# Side-chain recognition between a nanobody and the Gcv operon activator

The target is the Gcv operon activator of Gammaproteobacteria, possibly a single domain of it.

Target sequence: MLKHWPPLNALRGFEAAARLGSFHQAASELHLTQSAISQQIRSLEAYLEQPLFFRSGRSVSLTDAGQDLYSTAQVMLQQLAVGIRRLDQYRKPNQLIVNTTPAFARHWAAAQPGGL

Starting nanobody, numbered sequentially rather than by an antibody scheme: QVKLQESGGGLVQPGGSLRLSCASSVPVSSFQLMGWYRQAPGKQRELVAGIFNSGDTVYADSVKGRFTISRDDAKNTVFLQMNSLTTEDTAVYYCNARAIPRGKFYRYWGQGTQVTVSS

Modelled complex:
């Protein structure tokens, strides 16, 4: 287990940029700015103390370290997506609106599910 | 199957020049980045020069101004012109090509060609 984890949200930006070959296209896909994508990638490179991309102008291509991380990031993100989709089996299609006494309504209103 | 075939290596005196060629069995336009790596004895393999599909280029700091990478799409060949060679340029030079079609990374290597700079 790592003692200090990289910024895990940055792996999404990294994966998209690598797959699309473009920071601009990654930003568009993730609904982020190009500066946010660049910052995510810089934070990963700072954590790893090495570059993940060869860069010239707007052209980018993975380094050897970047390719290795890309393979890991793809597997990780794909497994997360599969797991999230599997959770659909627990969703209820329609929720009833419960019009009850204040005590029951307080109990019911506190039961909102969390995201992930 | 992708094959990369290098030529042009050899022995040269300091201050001399060589031109390396790398012929590809598939269109070079299909690669995101194509270029040259080198590995000197006891050192890690490092990028020397690369040319992107866009025509943009990258160079290691140690070769800037001395080496020029170019691409001929009609011949499916990438060239590395190496001028003002020094003994520090002695290494095995590998042609390399990289692509990420449909999000899957592919990396191809030539067999390498020896460049020796010696008086």
């Amino acid at each position: 287990m790592l003692k200090h984890w990289p910024p895990l949200n940055a792996l999404r930006g990294f994966e998209a940029a690598a797959r699309l070959g473009s920071f601009h296209q990654a930003a568009s896909e993730l609904h982020l700015t190009q500066s946010a994508i660049s910052q995510q990638i810089r934070s990963l490179e700072a954590y790893l103390e090495q570059p993940l991309f060869f860069r010239s102008g707007r052209s980018v291509s993975l380094t050897d370290a970047g390719q290795d991380l890309y393979s890991t990031a793809q597997v990780m993100l794909q497994q997360l997506a599969v797991g999230i989709r599997r959770l659909d089996q627990y969703r209820k299609p329609n929720q009833l609106i419960v019009n009850t006494t204040p005590a029951f309504a307080r109990h019911w209103a506190a039961a909102q599910p969390g995201g992930l | 199957q992708v094959k990369l075939q290098e030529s042009g290596g050899g022995l040269v005196q300091p201050g001399g020049s060589l031109r390396l060629s790398c012929a590809s069995s598939v269109p070079v336009s299909s690669f995101q980045l194509m270029g040259w790596y080198r590995q000197a004895p006891g050192k890690q393999r490092e990028l020397v020069a690369g040319i992107f599909n866009s025509g943009d280029t990258v160079y290691a700091d140690s070769v800037k101004g001395r080496f020029t990478i170019s691409r001929d799409d009609a011949k499916n060949t990438v060239f590395l012109q190496m001028n003002s060679l020094t003994t520090e340029d002695t290494a095995v030079y590998y042609c390399n090509a990289r692509a990420i079609p449909r999000g899957k990374f592919y990396r191809y290597w030539g067999q390498g060609t020896q460049v020796t700079v010696s008086s």

All structures and outcomes here are computed from models of the binding interface, and none is measured.

## The CDR2 and CDR3 contacts

The T57A/R107S mutant ranks level with the starting design, which remains the current lead. In CDR2, Thr57 hydrogen-bonds to target Ser56 through its backbone, so alanine can do the same. In CDR3, serine gives up the salt bridge from Arg107 to target Asp64, but framework Arg45 takes up that carboxylate, which may compensate. The bond from binder Asp56 to target Ser59 also disappears.

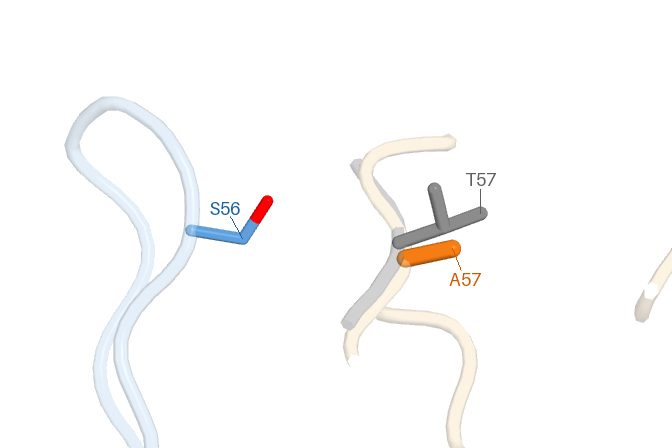
T57A is shown beside target Ser56, with the old side chain in gray, the new one in orange and the target in blue. These views use one predicted model apiece and draw its polar contacts as dashes; the description keeps to bonds found in a majority of the models.

D56T/I100V is predicted to diminish binding sharply. In the current lead, binder Asp56 rests against target Ser56 and hydrogen-bonds to target Ser59, while binder Ile100 lies against Tyr70 on a target helix. The mutant cannot be placed reliably on the target. Threonine removes a charge and valine shortens a hydrophobic side chain, and either could be responsible.

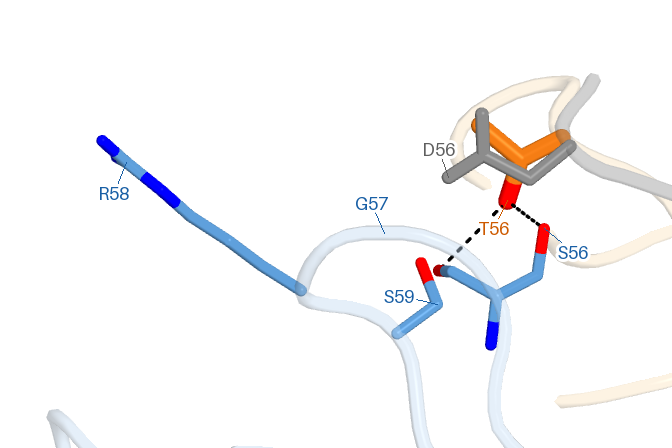
D56T is shown with target Ser56, Gly57, Arg58 and Ser59.

## Along the target's strands and helices

L33V brings a large predicted loss. Leu33 of CDR1 normally fits against Phe54 and Ser61 on the target's strands, and with valine no dependable binding mode emerges. Valine is also hydrophobic, but it is shorter and branches closer to the backbone, which suggests that this site depends on reach and shape.

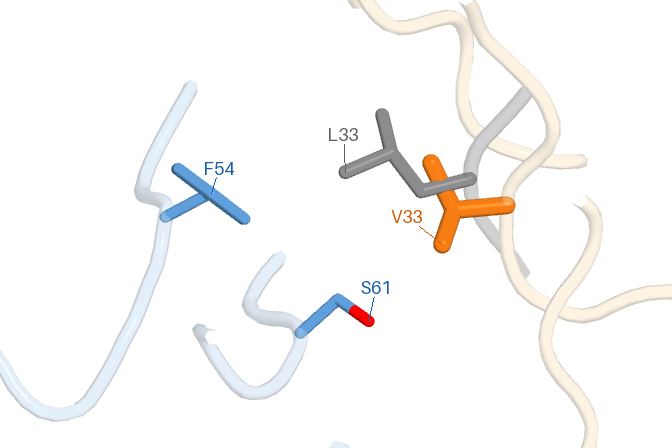
L33V appears next to target Phe54 and Ser61.

The S54Q/I100T mutant is inferior by the score. Gln54 in CDR2 preserves the hydrogen bond that serine makes to target Ser59. Thr100, however, only grazes target Ala18, Arg19 and Tyr70, where isoleucine sits against the tyrosine. Binder Gln32 also lets go of target Ser61, and binder Gly103 loses its backbone bond to target Gln74. Poorer packing by the small, polar threonine is a plausible cause, though S54Q may contribute.

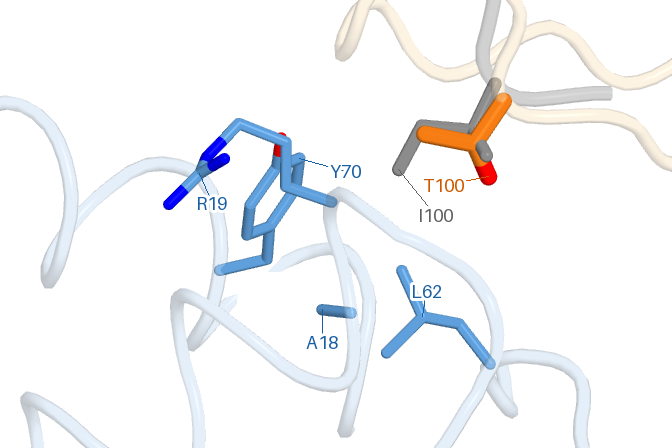
I100T is drawn among target Ala18, Arg19, Leu62 and Tyr70.

For D56P/I100G, the predicted effect is negative. Pro56 still touches target Ser56 but has no polar group to offer target Ser59, and Gly100 makes no lasting contact. CDR3 settles differently: Pro101 meets target Arg19, and Phe105 gains a backbone bond to target Gln67 and contact with target Tyr70. These additions apparently do not repay the losses, which include the backbone bonds from binder Gly103 to target Tyr70 and Gln74.

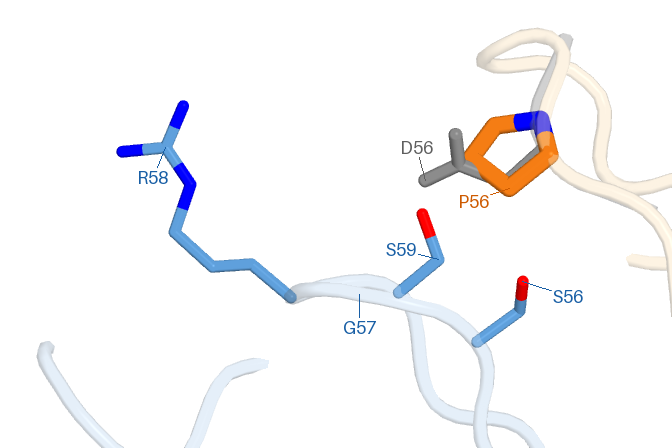
D56P is seen alongside target Ser56, Gly57, Arg58 and Ser59.

G103R ranks lower than the current lead. The backbone hydrogen bonds from this CDR3 position to target Tyr70 and Gln74 vanish, and the new arginine lies against target Arg19, bringing positive charges together. Repulsion may add to the cost. Glycine also permits backbone shapes that other residues resist, so a side chain of any kind could disturb the loop here.

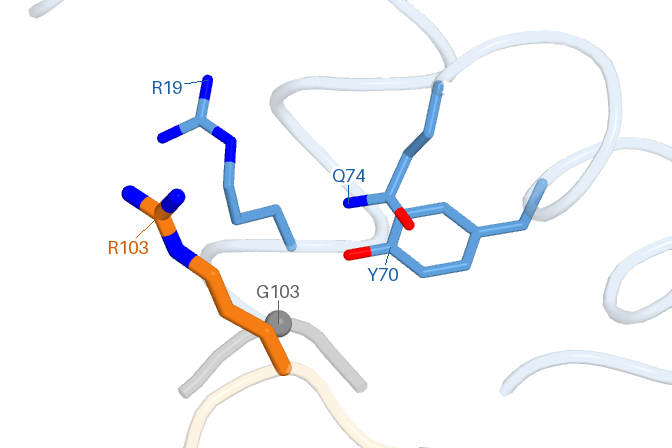
G103R is shown with target Arg19, Tyr70 and Gln74.

F52D/S54D is far inferior by the score. Phe52 of CDR2 ordinarily spreads across target Phe54, Arg55, Ser56, Ser59, Val60 and Ser61, while binder Ser54 bonds to target Ser59. The mutant has no trustworthy docked structure. Trading a broad aromatic surface for a carboxylate, which is costly to withdraw from water, probably hurts, but its share cannot be separated from that of the second aspartate.

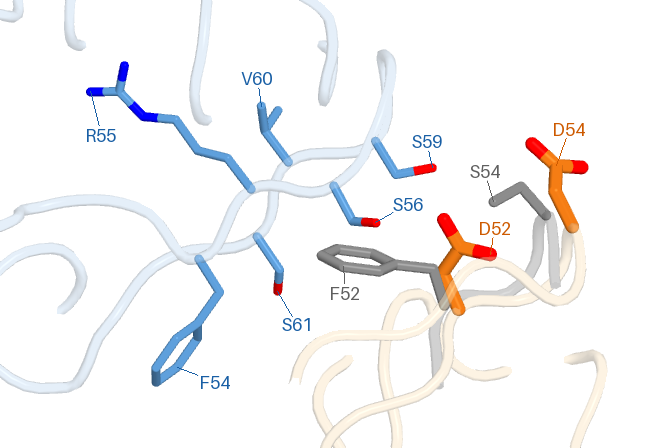
F52D/S54D is laid onto the current lead's pose, with target Phe54, Arg55, Ser56, Ser59, Val60 and Ser61.

L33F/V58F gives a predicted loss. Rings replace both the leucine that meets target Phe54 and Ser61 and the CDR2 valine that touches target Ser56, and the resulting arrangement is too uncertain to read. Together with L33V, this hints that binder position 33 has a narrow shape preference, although V58F is not tested alone.

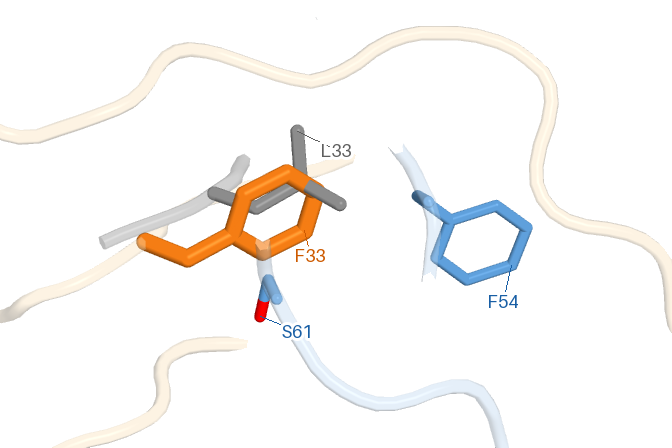
L33F is drawn beside target Phe54 and Ser61.

D56E/I100Q is predicted to diminish binding. Glu56 keeps the aspartate's contacts and adds a hydrogen bond to the backbone of target Ser59. Gln100 leaves target Tyr70 to bond with the backbone of target Ala18, and binder Gly103 parts from target Gln74. New hydrogen bonds need not bring a net benefit, since polar groups already bond to water, and here they may be worth less than the contacts given up.

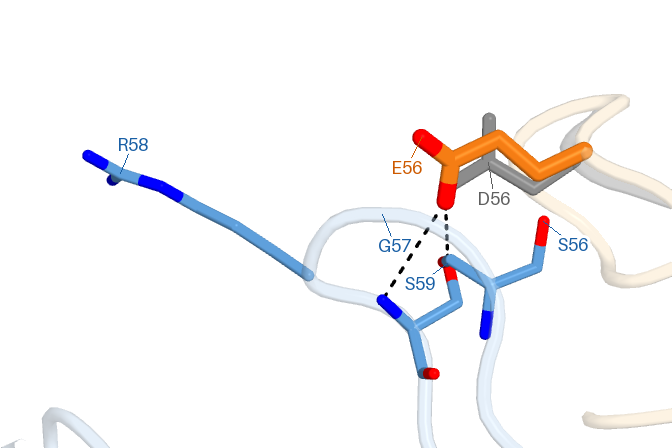
D56E appears with target Ser56, Gly57, Arg58 and Ser59.

With F52V, the predicted effect is strongly negative. The ring that covers the target's strands from Phe54 to Ser61 is gone, and the modelled complex becomes unreliable. This single mutation introduces no charge, so it points to the size and flat shape of binder Phe52 as the properties that matter.

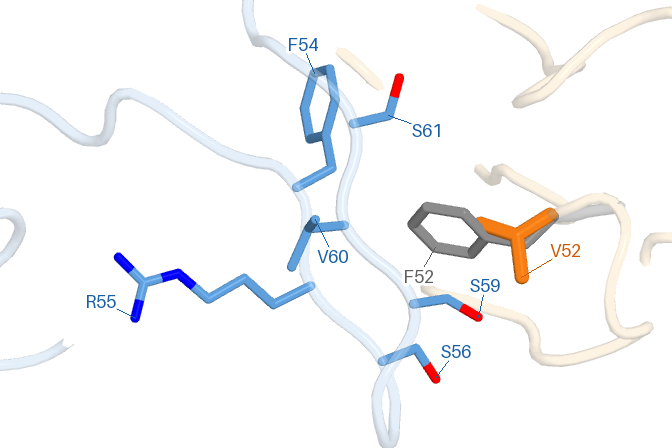
F52V is superimposed on the current lead's pose, near target Phe54, Arg55, Ser56, Ser59, Val60 and Ser61.

## Around target Phe54 and Tyr70

V58Y/A99L is predicted to boost binding and becomes the current lead, so both mutations carry forward. Where binder Val58 touches target Ser56, Tyr58 reaches target Phe54, pairing aromatic side chains. Leu99 in CDR3, like the alanine before it, has no persistent contact with the target.

Other contacts shift as well. Binder Arg45 forms a salt bridge with target Asp64, while binder Arg98 leaves that aspartate and gains a hydrogen bond to target Ser61. Binder Phe105 now meets target Tyr70, and binder Leu33 and Phe52 lose touch with target Phe54. The aromatic pairing is the most direct explanation for the gain, but Leu99 could help by shaping CDR3.

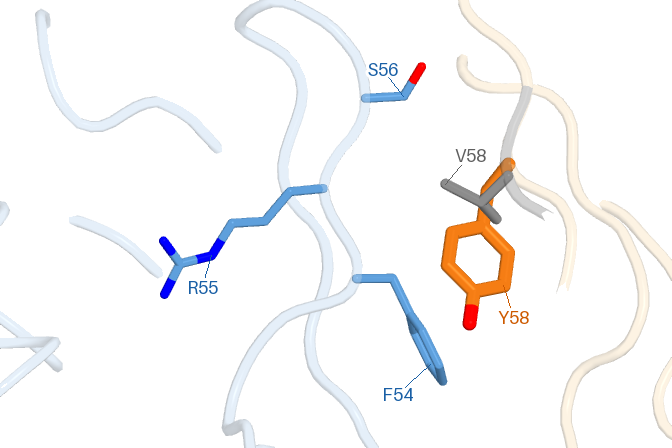
V58Y is shown with target Phe54, Arg55 and Ser56.

G103S ranks below this new lead. Ser103 leans on target Arg19 and retains the backbone bond to target Tyr70, but loses the one to target Gln74. Since a small, neutral residue also carries a cost, charge repulsion cannot be the whole explanation at this position. The loop seems to fit best with no side chain here.

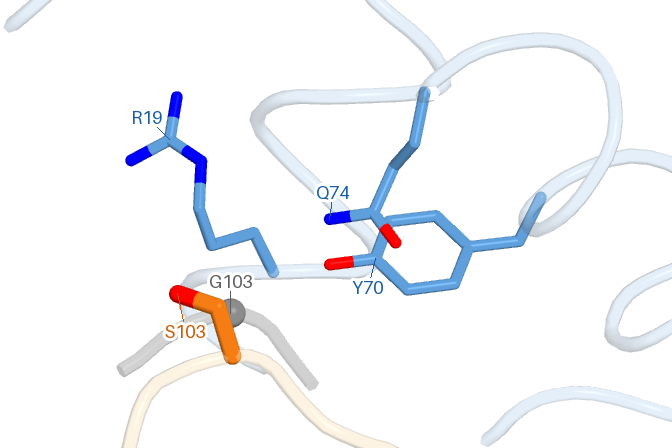
G103S is drawn among target Arg19, Tyr70 and Gln74.

F52V, now made alongside Tyr58 and Leu99, produces a large predicted loss. In the current lead, binder Phe52 covers target Ser56, Ser59, Val60 and Ser61, and valine again leaves the binding mode unresolved. The ring appears necessary even when it does not touch target Phe54, and binder Tyr58 does not stand in for it.

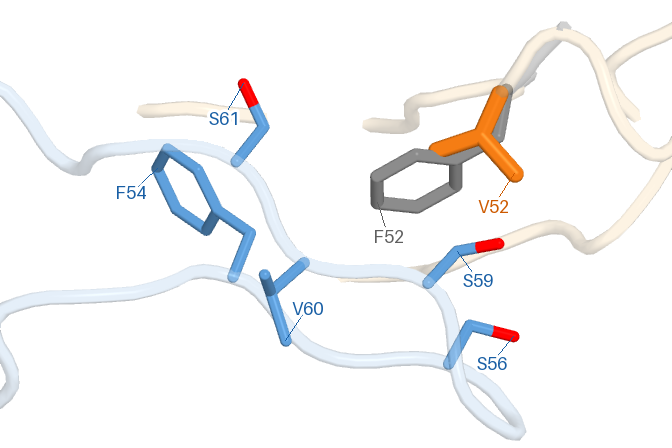
F52V is placed on the current lead's pose, with target Phe54, Ser56, Ser59, Val60 and Ser61.

## The serine-rich strands and target Asp64

Q32Y/D56Y ranks far lower. Gln32 of CDR1 hydrogen-bonds to target Ser61 and Asp56 of CDR2 to target Ser59, each lying close against its partner. With tyrosines at both positions, no convincing complex is predicted. Bulky rings may be unable to reproduce these close polar contacts, though either mutation could account for the result.

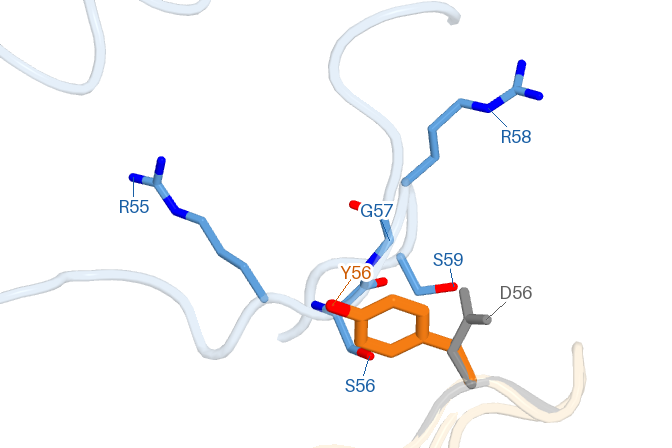
D56Y is overlaid on the current lead's pose, beside target Arg55, Ser56, Gly57, Arg58 and Ser59.

L33N/F52W is predicted to diminish binding greatly. Binder Leu33 and Phe52 both lie against target Ser61, with the ring extending over the neighbouring strand residues. The mutant's placement is uncertain, so its contacts cannot be read. Asparagine makes a hydrophobic site polar, and tryptophan may be too large for the space that phenylalanine fills.

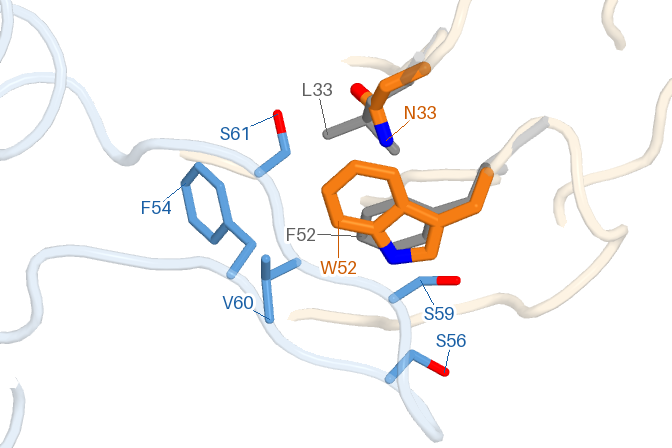
L33N/F52W is laid onto the current lead's pose, with target Phe54, Ser56, Ser59, Val60 and Ser61.

The D56N/G103Y mutant is inferior by the score. Asn56 stays against target Ser56 and bonds to its backbone, but no longer engages target Ser59. Tyr103 finds no stable partner in place of glycine's backbone bonds, and binder Phe105 comes away from target Leu62, Gln67 and Tyr70. New contacts form from binder Gln32, Arg98 and Pro101 to target Val60, Gln67 and Ala18, respectively. Disruption of CDR3 would fit the other replacements of Gly103, although D56N may share the cost.

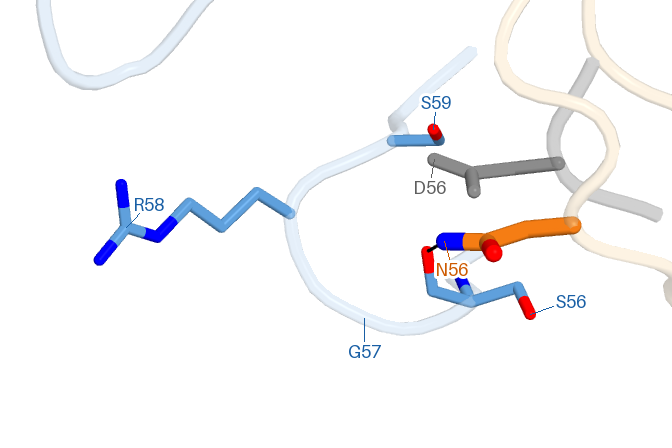
D56N is seen with target Ser56, Gly57, Arg58 and Ser59.

R98Q yields a predicted gain and is carried into the current lead. At this CDR3 position, glutamine makes the same hydrogen bonds as arginine, to target Ser61 and the backbone of target Leu62. Binder Leu33 and Phe52 regain contact with target Phe54, and Phe52 also reaches target Arg55. Arg98 has already lost its salt bridge in the preceding lead, so its charge may be dispensable. A shorter, neutral amide plausibly keeps the bonds while letting nearby hydrophobic residues settle closer.

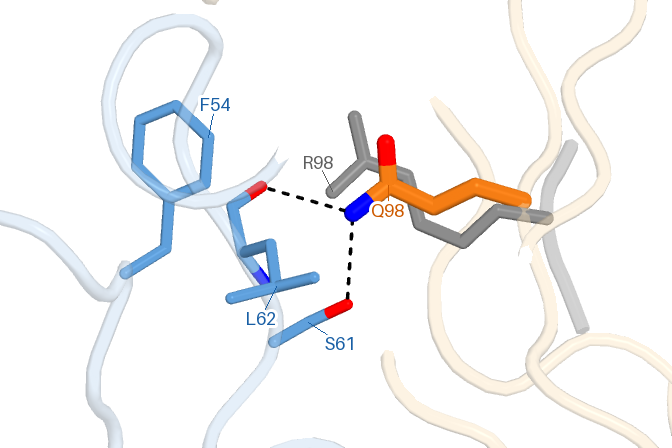
R98Q is shown next to target Phe54, Ser61 and Leu62.

For S54D/R107Q, the predicted effect is strongly negative. The mutations replace the serine that bonds to target Ser59 and an arginine that pairs with target Asp64, and no reliable structure results. Because removing Arg107 is tolerated in T57A/R107S, suspicion falls on Asp54, which puts another negative charge close to binder Asp56. That comparison involves a different lead and a different substitution, so the inference is tentative.

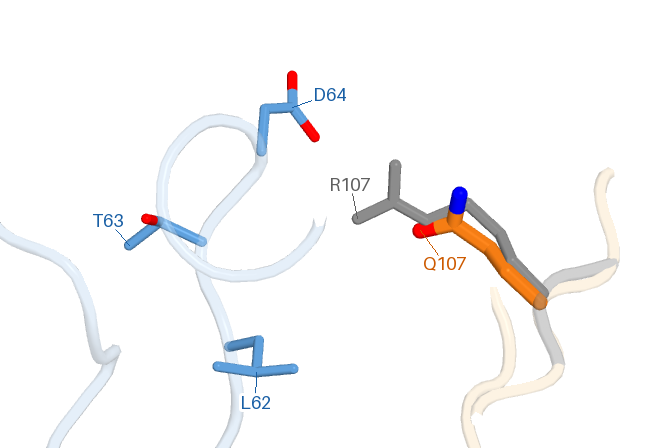
R107Q is set on the current lead's pose, near target Leu62, Thr63 and Asp64.

## The whole interface

The best design overall is V58Y/A99L/R98Q, which ranks far higher than the starting nanobody and has a confidently predicted interface.

Final sequence: QVKLQESGGGLVQPGGSLRLSCASSVPVSSFQLMGWYRQAPGKQRELVAGIFNSGDTYYADSVKGRFTISRDDAKNTVFLQMNSLTTEDTAVYYCNAQLIPRGKFYRYWGQGTQVTVSS

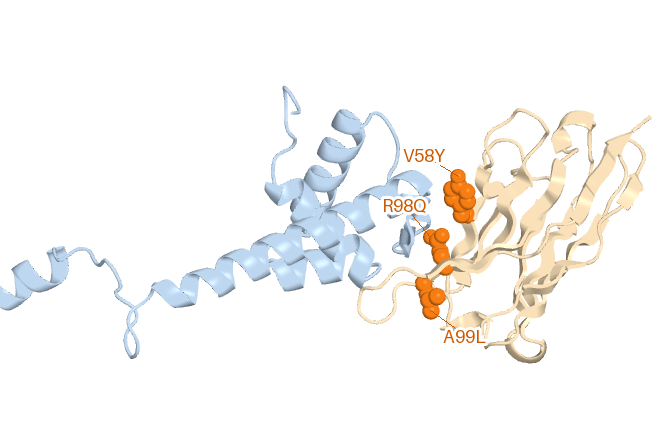
The whole final complex is shown with the target in pale blue, the binder in pale orange and the side chains that differ from the start as orange spheres.

Over the target's strands, the predictions favor a closely fitted hydrophobic cluster, with binder Leu33, framework Leu47, Phe52 and Tyr58 gathered around target Phe54. Single mutations support Leu33 and Phe52 directly. Tyr58 is favored only in company with Leu99, and Leu47 is untested.

Around that cluster, they favor compact polar side chains: binder Gln98 for target Ser61 and the Leu62 backbone, binder Gln32 for target Ser61, and binder Ser54 and Asp56 for target Ser59. Of these, only the preference for Gln98 over arginine is isolated. Target Asp64 is met by positive charge from binder Arg45 and Arg107, although the latter may be replaceable.

Against the helices, the predictions favor hydrophobic Ile100 and Phe105 on the binder for target Tyr70, and glycine at binder position 103, whose backbone bonds to target Tyr70 and Gln74. They argue against shrinking binder Leu33 or Phe52 and against adding a side chain at 103. Less certainly, because the evidence comes from paired mutations, they also disfavor aspartate at binder position 54, a smaller or polar residue at 100, and tyrosines at 32 and 56.